Supplementary Note: Sequential mutation of a nanobody modelled against the DUF7716 domain-containing protein

The target was a DUF7716 domain-containing protein from Actinomycetes, and the binder was a nanobody (VHH) of 120 residues.

Target sequence: MTWEGVLADVPQFRRELPHVFFQRCPTRGYEPCLAVDEDEFEPNEDVPAVARSRGFTHGLPADDVFQVMENLRQQDPHADRDVLLRAITHSFEWDAFIDLSEI
Starting nanobody sequence: QVQLQESGGGLVQPGGSLRLSCAASGSISSRYDMGWYRQTPGNQRELVATISSKGATKYADSLKGRFTISRENAENTVYLQMNSLKPEDTAIYYCKYIAYLNLASSISYWGQGTQVTVSS

Structure prediction before any mutation:
């Protein structure tokens, strides 16, 4: 799947706790990724085998993606996909919400 | 609790180089940033550089190209390589450790500082 698909599906993850696995942070939205539910992980497994076999080495909880979307909407209700992808990248790299007033 | 041990400060001639080190110990989280701030008399602490657990870096614009931050994750240690030092780089350099609780909040710890003096 792609990051565009993840962004469309995130609002529907309420009963599942998936993690999104990827190789590089998204910049355009068509970069490949894989959503994997937590119940599919082996014990003490950071990156599940299905993600590793596709070369995905990074993971981000889908709940973090949802929180970033909600936080970004509060900062700029008109933020487009490019700004959203930057906010997701920032949360992965810095473990914190982006602050648009500092850009 | 996190304890920070800074080292590597001292006196250096203009144009010289120094490498600062800061080792974090105690209750180290798996996700934390480390960085360097500096302070001159009569001024607030200013950002020098930060580096995230993922290797992302941020530098103060005025220091672009002269200073390099790096980290050794196995030893929870951050380094600041300072090249082409100028007298205006004279300051107390403070190590900062930032532990993130969630995307909205964090706890910060500061070192006691190490003096860097650039003078002929």
């Amino acid at each position: 799947m792609t990051w565009e698909g993840v962004l469309a599906d995130v609002p529907q993850f309420r009963r599942e706790l998936p993690h999104v696995f990827f190789q590089r942070c998204p910049t355009r939205g068509y970069e490949p990724c894989l959503a994997v539910d937590e119940d599919e992980f082996e014990p003490n497994e950071d990156v599940p085998a299905v993600a590793r076999s596709r070369g995905f080495t990074h993971g981000l909880p889908a709940d973090d993606v949802f929180q970033v979307m909600e936080n970004l909407r509060q900062q700029d209700p008109h933020a487009d996909r490019d700004v959203l992808l930057r906010a997701i990248t920032h949360s992965f790299e810095w473990d914190a919400f982006i602050d648009l007033s500092e850009i | 609790q996190v304890q920070l041990q800074e080292s590597g400060g001292g006196l250096v001639q203009p144009g010289g180089s120094l490498r600062l080190s800061c080792a974090a110990s105690g209750s180290i989280s798996s996700r934390y940033d480390m960085g360097w701030y500096r302070q001159t008399p009569g001024n607030q602490r200013e950002l020098v550089a930060t580096i995230s657990s993922k290797g992302a870096t941020k530098y103060a614009d005025s220091l672009k190209g002269r200073f390099t931050i790096s980290r050794e994750n196995a030893e929870n240690t951050v380094y600041l390589q300072m090249n082409s030092l100028k007298p205006e780089d004279t300051a107390i350099y403070y190590c900062k450790y930032i532990a993130y609780l969630n995307l909205a909040s964090s706890i910060s710890y500061w070192g006691q500082g190490t003096q860097v003096t650039v003078s002929s």

Residues are numbered sequentially along each chain, so the nanobody numbers do not follow an antibody numbering scheme. All structures were predicted, and whether a mutation strengthened, weakened or left binding unchanged was likewise decided by computation, not by experiment.

The modelled site on the target combined a helical surface, formed by Asp64, Gln67, Val68, Ser91, Phe92, Glu93 and Trp94, with the adjoining loop residues Asp95, Ala96 and Phe97. It therefore offered exposed aromatic rings beside several acidic groups. In the starting model, CDR2 of the nanobody lay over Trp94, with Thr50, Ser52, Ala56 and Lys58 all touching that ring. Lys54, also in CDR2, reached Phe92, Glu93 and Asp95. In CDR1, Arg31 formed a salt bridge with target Asp95, while Asp33 touched Trp94 but also sat close to Asp95, a residue of like charge. In CDR3, Tyr100 contacted Asp95 and Ala96, Leu103 lay among Asp64, Asp95, Ala96 and Phe97, and Ala104 touched Phe97. Each design below was made from the best design so far and compared with it.

The first design carried the mutation Ser52Asn in CDR2. Its predicted affinity was much lower, and the starting nanobody was kept. Ser52 had touched target Trp94, and its side chain had hydrogen-bonded to the backbone of Glu93. With Asn52 the model did not settle on a reliable placement, so no new contacts could be read. Asn is also polar but larger, and the extra bulk may not have fitted at this spot.

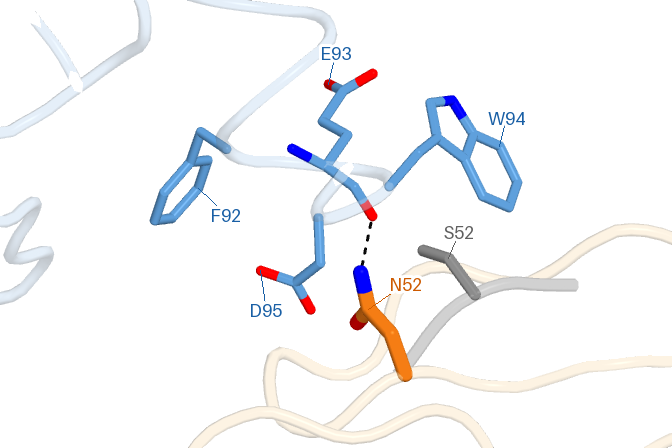
Close-up of Ser52Asn in the nanobody, with the old side chain in gray, the new one in orange and target residues Phe92, Glu93, Trp94 and Asp95 in blue. These views use one predicted model apiece and draw its polar contacts as dashes; some don't hold up in repeat predictions, and the text doesn't count them.

The next design carried Leu103Ile in CDR3. It was inferior by the score, and the starting nanobody was again retained. Leu103 had touched target residues Asp64, Asp95, Ala96 and Phe97, and its backbone had paired with that of Phe97. The position of Ile103 was not predicted with confidence. Since both side chains are hydrophobic and of similar size, the difference may lie in their shape, Ile being branched closer to the backbone.

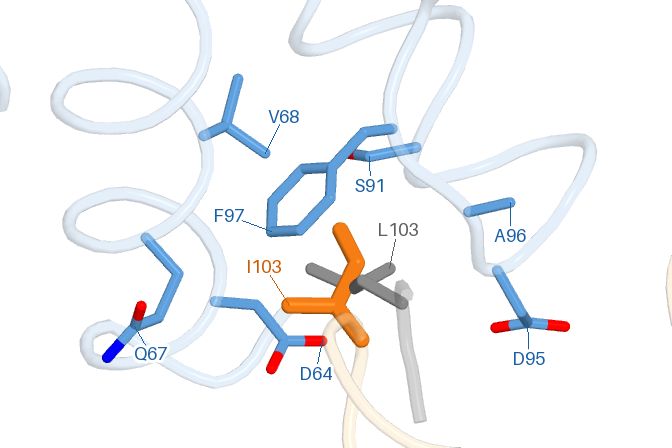
Close-up of Leu103Ile, with target residues Asp64, Gln67, Val68, Ser91, Asp95, Ala96 and Phe97.

Ile98Thr, also in CDR3, was tested next. This design was superior by the score and became the best design so far. Neither Ile98 nor Thr98 made a lasting contact with the target. The one recorded change was elsewhere: nanobody Asp33 no longer sat close to the like-charged Asp95 of the target. Relief of that repulsion may have contributed, but the contacts do not show how residue 98 would have caused it.

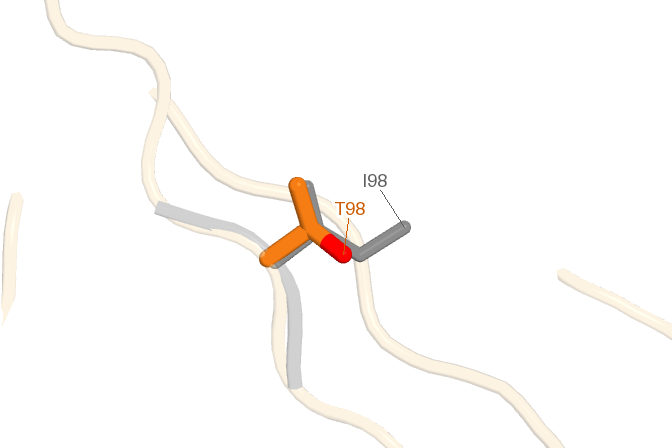
Close-up of Ile98Thr in CDR3, where no target residue is near enough to be drawn.

The following design replaced the CDR2 lysine in Lys54Ser. Predicted affinity fell sharply, and the Thr98 design was kept. Lys54 had combined three interactions: contact with target Phe92, a side-chain hydrogen bond to the backbone of Phe92, and a salt bridge with Asp95. Ser54 could not be placed reliably. Being short and uncharged, it could not have replaced the salt bridge, which is a probable part of the loss.

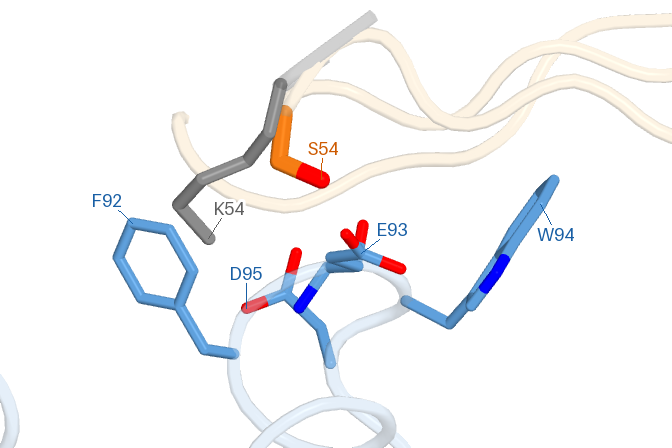
Close-up of Lys54Ser, with the variant laid onto the earlier design's pose and target residues Phe92, Glu93, Trp94 and Asp95 shown.

Ala104Asn in CDR3 came next. By the score this design was inferior, and it was not carried forward. Both Ala104 and Asn104 touched target Phe97, so the direct contact survived. At a neighboring position, however, Tyr100 of the nanobody lost its contact with Ala96. A polar side chain against the aromatic ring of Phe97 was perhaps less favorable than the small, nonpolar Ala.

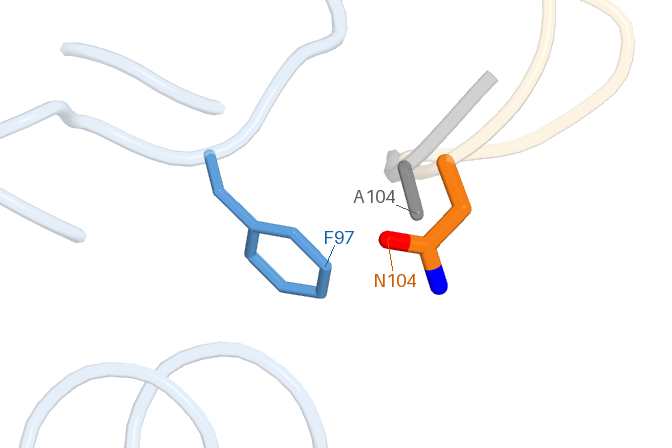
Close-up of Ala104Asn beside target residue Phe97.

In the next design the mutation was Tyr100Lys, again in CDR3. Its predicted affinity was higher, and it replaced the Thr98 design as the best so far. Tyr100 had touched target residues Asp95 and Ala96. Lys100 kept the contact with Asp95, gave up the one with Ala96, and gained a side-chain hydrogen bond to the backbone of Trp94. Leu103 also came into contact with Gln67. The new hydrogen bond, together with a positive charge near acidic Asp95, plausibly accounts for the gain.

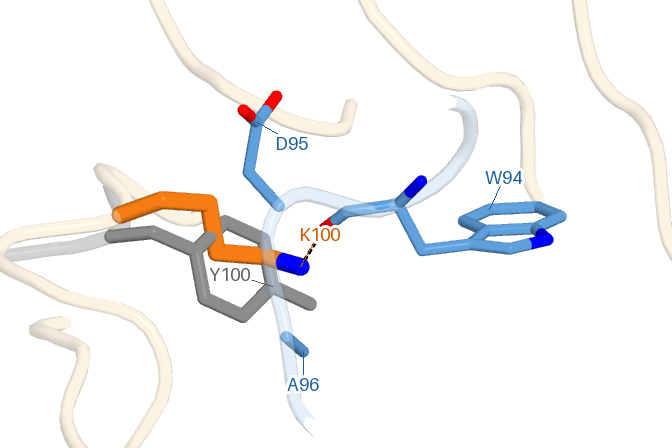
Close-up of Tyr100Lys, with target residues Trp94, Asp95 and Ala96.

Position 103 was then revisited with Leu103Ser. This mutation gave a much lower predicted affinity, and the Lys100 design was retained. Leu103 by now touched Gln67 as well as Asp64, Asp95, Ala96 and Phe97, and still paired through its backbone with Phe97. No dependable position was predicted for Ser103. Its side chain is small and polar, so it probably could not supply the hydrophobic contact that Leu had provided.

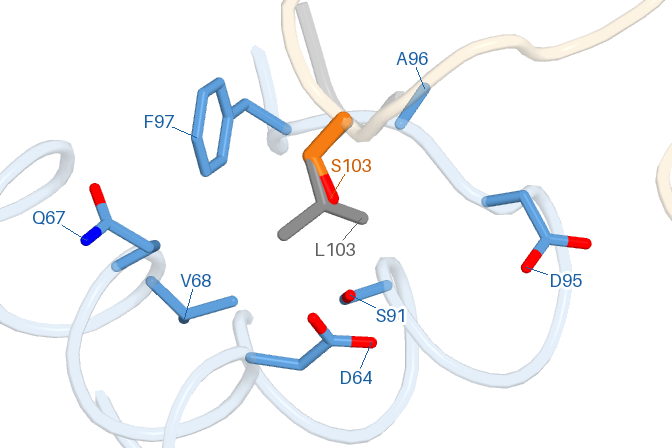
Close-up of Leu103Ser, with target residues Asp64, Gln67, Val68, Ser91, Asp95, Ala96 and Phe97.

A design with Arg31Lys in CDR1 followed. Predicted affinity was essentially unchanged, and the existing best was kept. Arg31 had touched target Asp95 and formed a salt bridge with it; Lys31 kept the contact, but the salt bridge was no longer seen. Because the positive charge was preserved, some attraction to Asp95 may have remained, which would fit the neutral result.

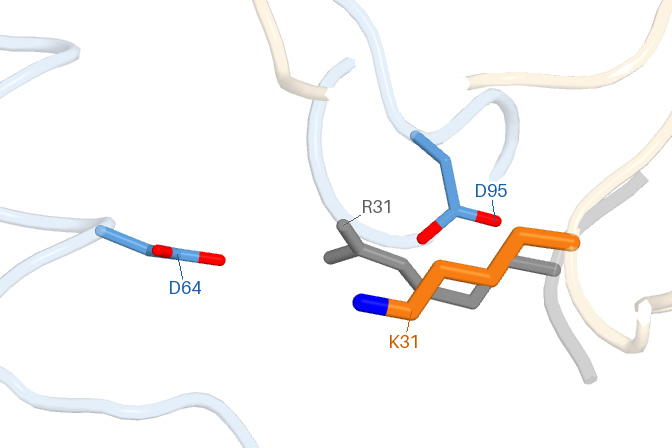
Close-up of Arg31Lys, with target residues Asp64 and Asp95.

The next mutation, Asp33Leu, was also in CDR1. The design was inferior by the score and was set aside. Residue 33 touched target Trp94 both before and after, but the surroundings shifted. Lys100 exchanged its hydrogen bond to the backbone of Trp94 for one to the backbone of Asp95. Leu103 lost its backbone pairing with Phe97 and its contact with Gln67, though it gained one with Ser91, and Arg31 formed a salt bridge with Asp64. The disturbance of CDR3 offers a likelier explanation than any loss at position 33 itself.

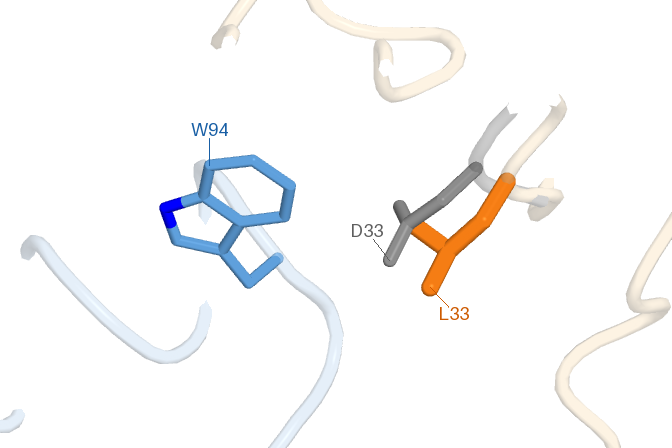
Close-up of Asp33Leu beside target residue Trp94.

Ile28Leu, another CDR1 mutation, was examined next. The score placed this design level with the best so far, which was left as it was. Neither Ile28 nor Leu28 made a lasting contact with the target. Exchanging one hydrophobic side chain for another of similar size, away from the interface, would be expected to matter little.

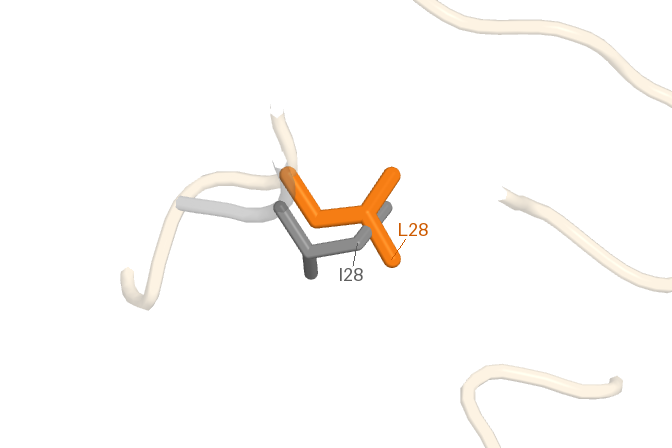
Close-up of Ile28Leu in CDR1, where no target residue is near enough to be drawn.

Three mutations were then made together: Arg31His in CDR1, with Ile51Leu and Ala56Pro in CDR2. The combined design had a far lower predicted affinity and was not adopted. Arg31 had formed its salt bridge with target Asp95, Ala56 had touched Glu93 and Trp94, and Ile51 had made only marginal contact with Trp94. None of the three new residues was placed with confidence. Pro restricts the backbone and may have disturbed CDR2, but the design does not separate its effect from the others.

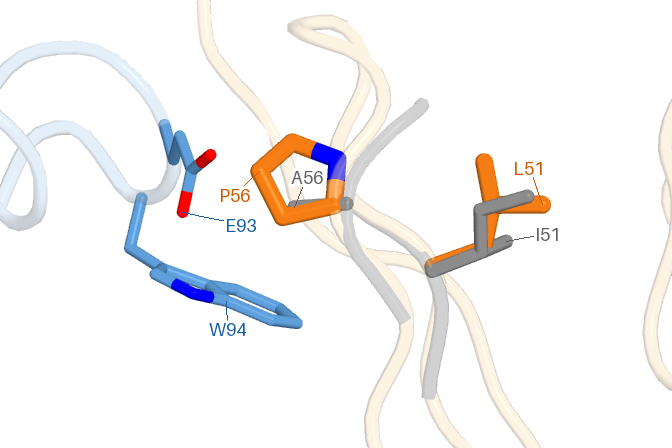
Close-up of Ala56Pro and Ile51Leu, with the variant laid onto the earlier design's pose and target residues Glu93 and Trp94 shown.

Leu103Phe returned to the center of CDR3. Predicted affinity was lower, and the best design so far stood. Phe103 retained the backbone pairing with Phe97 and the contacts with Asp64, Asp95, Ala96 and Phe97. It lost Gln67 but gained Val68 and Ser91, so it touched more of the target than Leu103 had. Elsewhere, the salt bridge between nanobody Arg31 and target Asp95 disappeared. The larger aromatic ring may have been accommodated only at the expense of that neighboring interaction.

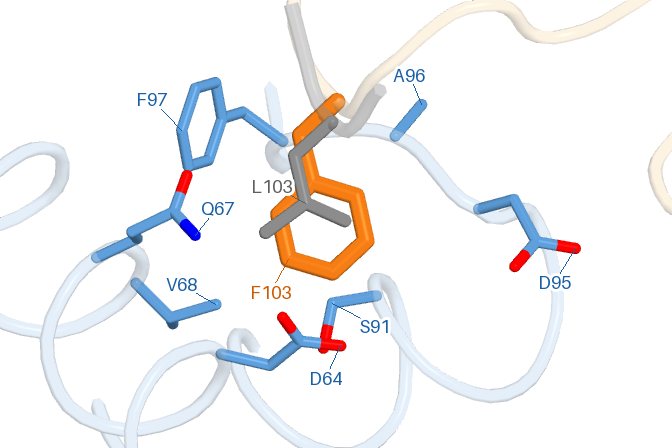
Close-up of Leu103Phe, with target residues Asp64, Gln67, Val68, Ser91, Asp95, Ala96 and Phe97.

At the same position, Leu103Arg was tried. The design was greatly inferior by the score, and Leu103 was kept. The contacts of Leu103 with Asp64, Gln67, Asp95, Ala96 and Phe97 had no reliable counterpart in the new model, because Arg103 was not confidently placed. Although Asp64 and Asp95 are acidic, a long charged side chain was probably a poor substitute for a compact hydrophobic one here.

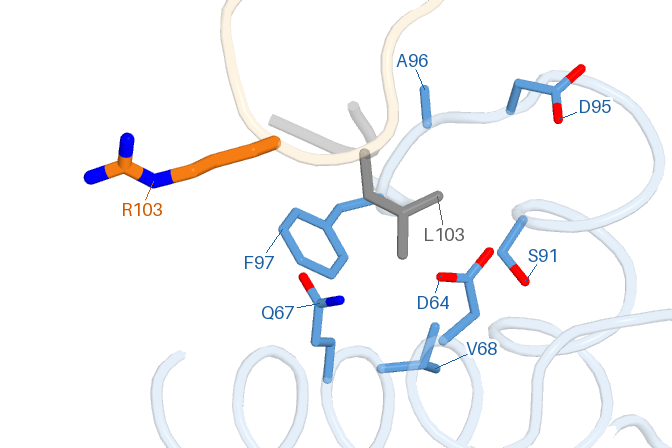
Close-up of Leu103Arg, with the variant laid onto the earlier design's pose and target residues Asp64, Gln67, Val68, Ser91, Asp95, Ala96 and Phe97 shown.

The next design carried Lys100Trp. It had a lower predicted affinity than the best design so far and was not carried forward. Trp100 touched target Asp95 and Ala96, the same pair that Tyr100 had originally met, but the hydrogen bond from Lys100 to the backbone of Trp94 was gone. Loss of that bond and of the positive charge beside Asp95 would be consistent with the result.

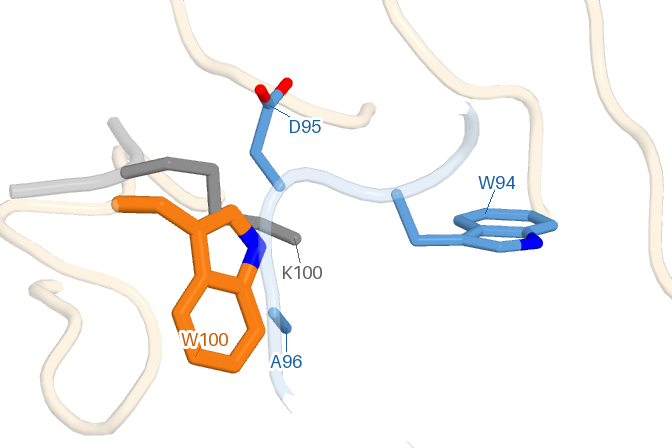
Close-up of Lys100Trp, with target residues Trp94, Asp95 and Ala96.

Another triple mutant combined Arg31His in CDR1 with Ser105Thr and Ser108Asp in CDR3. It was superior by the score and became the best design so far. His31 still touched target Asp95, with a hydrogen bond in place of the salt bridge made by Arg31. Residues 105 and 108 made no lasting contact with the target before or after, and Leu103 lost its contact with Gln67. The new hydrogen bond may have helped, but the gain cannot be assigned to any one of the three mutations.

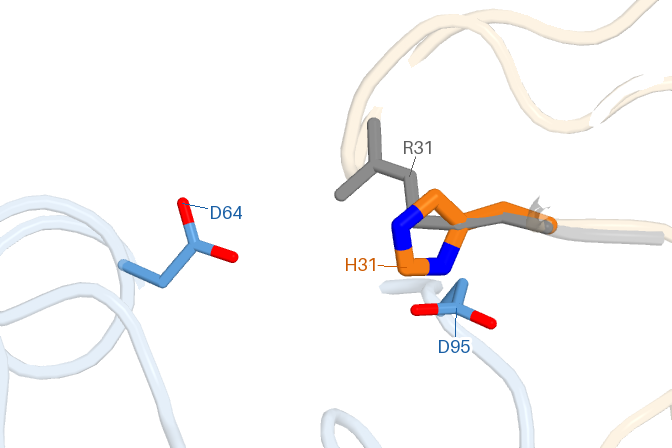
Close-up of Arg31His, with target residues Asp64 and Asp95.

Three mutations were again combined in the following design: His31Phe in CDR1, with Ile51Thr and Lys54Arg in CDR2. Predicted affinity was lower, and the His31 design was retained. Phe31 touched both Trp94 and Asp95 but lost the hydrogen bond to Asp95. Arg54 kept its contact with Phe92 and its hydrogen bond to that residue's backbone, yet the salt bridge with Asp95 was absent. Residue 51 remained marginal to Trp94, while Leu103 gained contacts with Gln67 and Ser91. Two polar interactions with Asp95 were thus lost together, a plausible cause, though the separate contributions remain unknown.

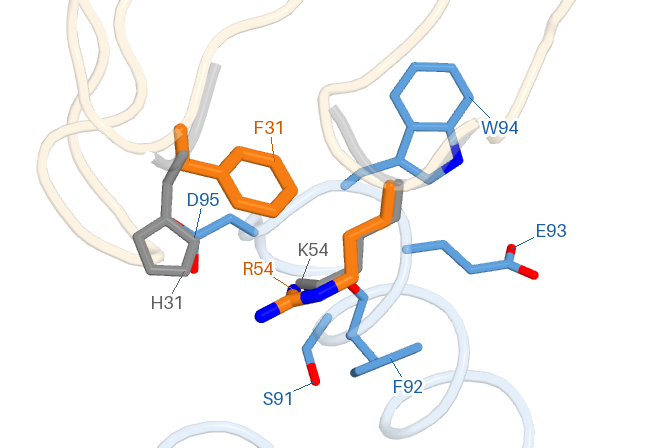
Close-up of Lys54Arg and His31Phe, with target residues Ser91, Phe92, Glu93, Trp94 and Asp95.

Lys100Arg was the last mutation examined. The design was inferior by the score, and the His31 design remained the best. Arg100 kept the contact with target Asp95 but not the hydrogen bond to the backbone of Trp94. Since the positive charge was conserved, charge alone does not seem sufficient at this position, and the lost hydrogen bond is the more likely reason.

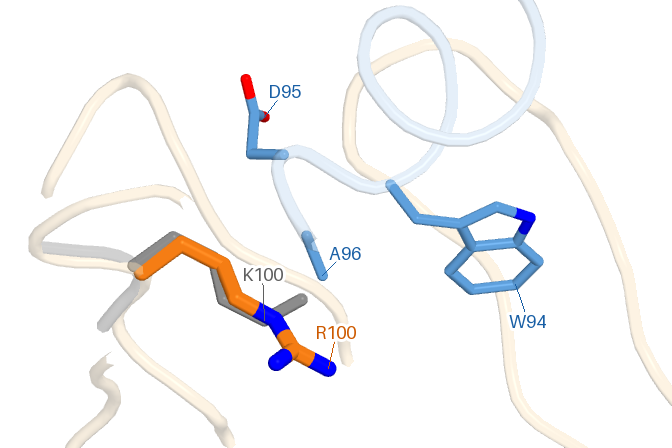
Close-up of Lys100Arg, with target residues Trp94, Asp95 and Ala96.

The overall best was therefore the design that combined Arg31His, Ile98Thr, Tyr100Lys, Ser105Thr and Ser108Asp. Its predicted affinity was far higher than that of the starting nanobody, although its modelled interface was only moderately confident.

Final nanobody sequence: QVQLQESGGGLVQPGGSLRLSCAASGSISSHYDMGWYRQTPGNQRELVATISSKGATKYADSLKGRFTISRENAENTVYLQMNSLKPEDTAIYYCKYTAKLNLATSIDYWGQGTQVTVSS

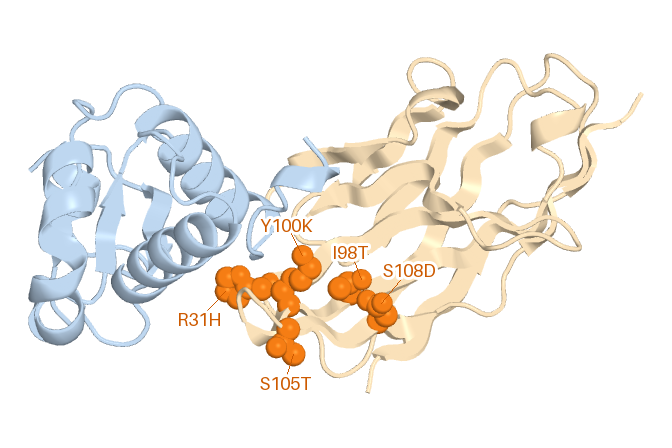
The whole final complex, with the target in pale blue, the nanobody in pale orange and the side chains that differ from the start as orange spheres.

Taken together, the predictions favored a binder that covers Trp94 and Phe97 of the target with compact side chains and places polar or positively charged groups around Asp95. At position 103, Leu was preferred to every alternative tested: Ile and Phe were worse, and Ser and Arg much worse, which argues for a hydrophobic side chain of a particular size and shape. At position 100, Lys was preferred to Tyr, Trp and Arg, and it was the only one of the four seen to hydrogen-bond to the backbone of Trp94. At position 54, Lys should be kept, since Ser was much worse; Arg appeared only in a weaker triple mutant, so its own effect is uncertain.

Small residues appeared to suit the places where the nanobody meets the aromatic rings. Ser52 should not be enlarged to Asn, and Ala104 was preferred to Asn. Pro at position 56 is best avoided, with the reservation that it was tested only alongside other mutations. Asp33 was preferred to Leu, despite lying near an acidic residue in the starting model. Position 31 was more tolerant: Arg and Lys scored alike, and His occurred in both a much worse and a better combination, so its own value is unsettled. Thr50 and Lys58 also touched Trp94 but were never varied, so their importance is untested. Finally, Ile98Thr improved the score without touching the target, a reminder that residues outside the direct interface can also matter in prediction, even when the contacts do not show why.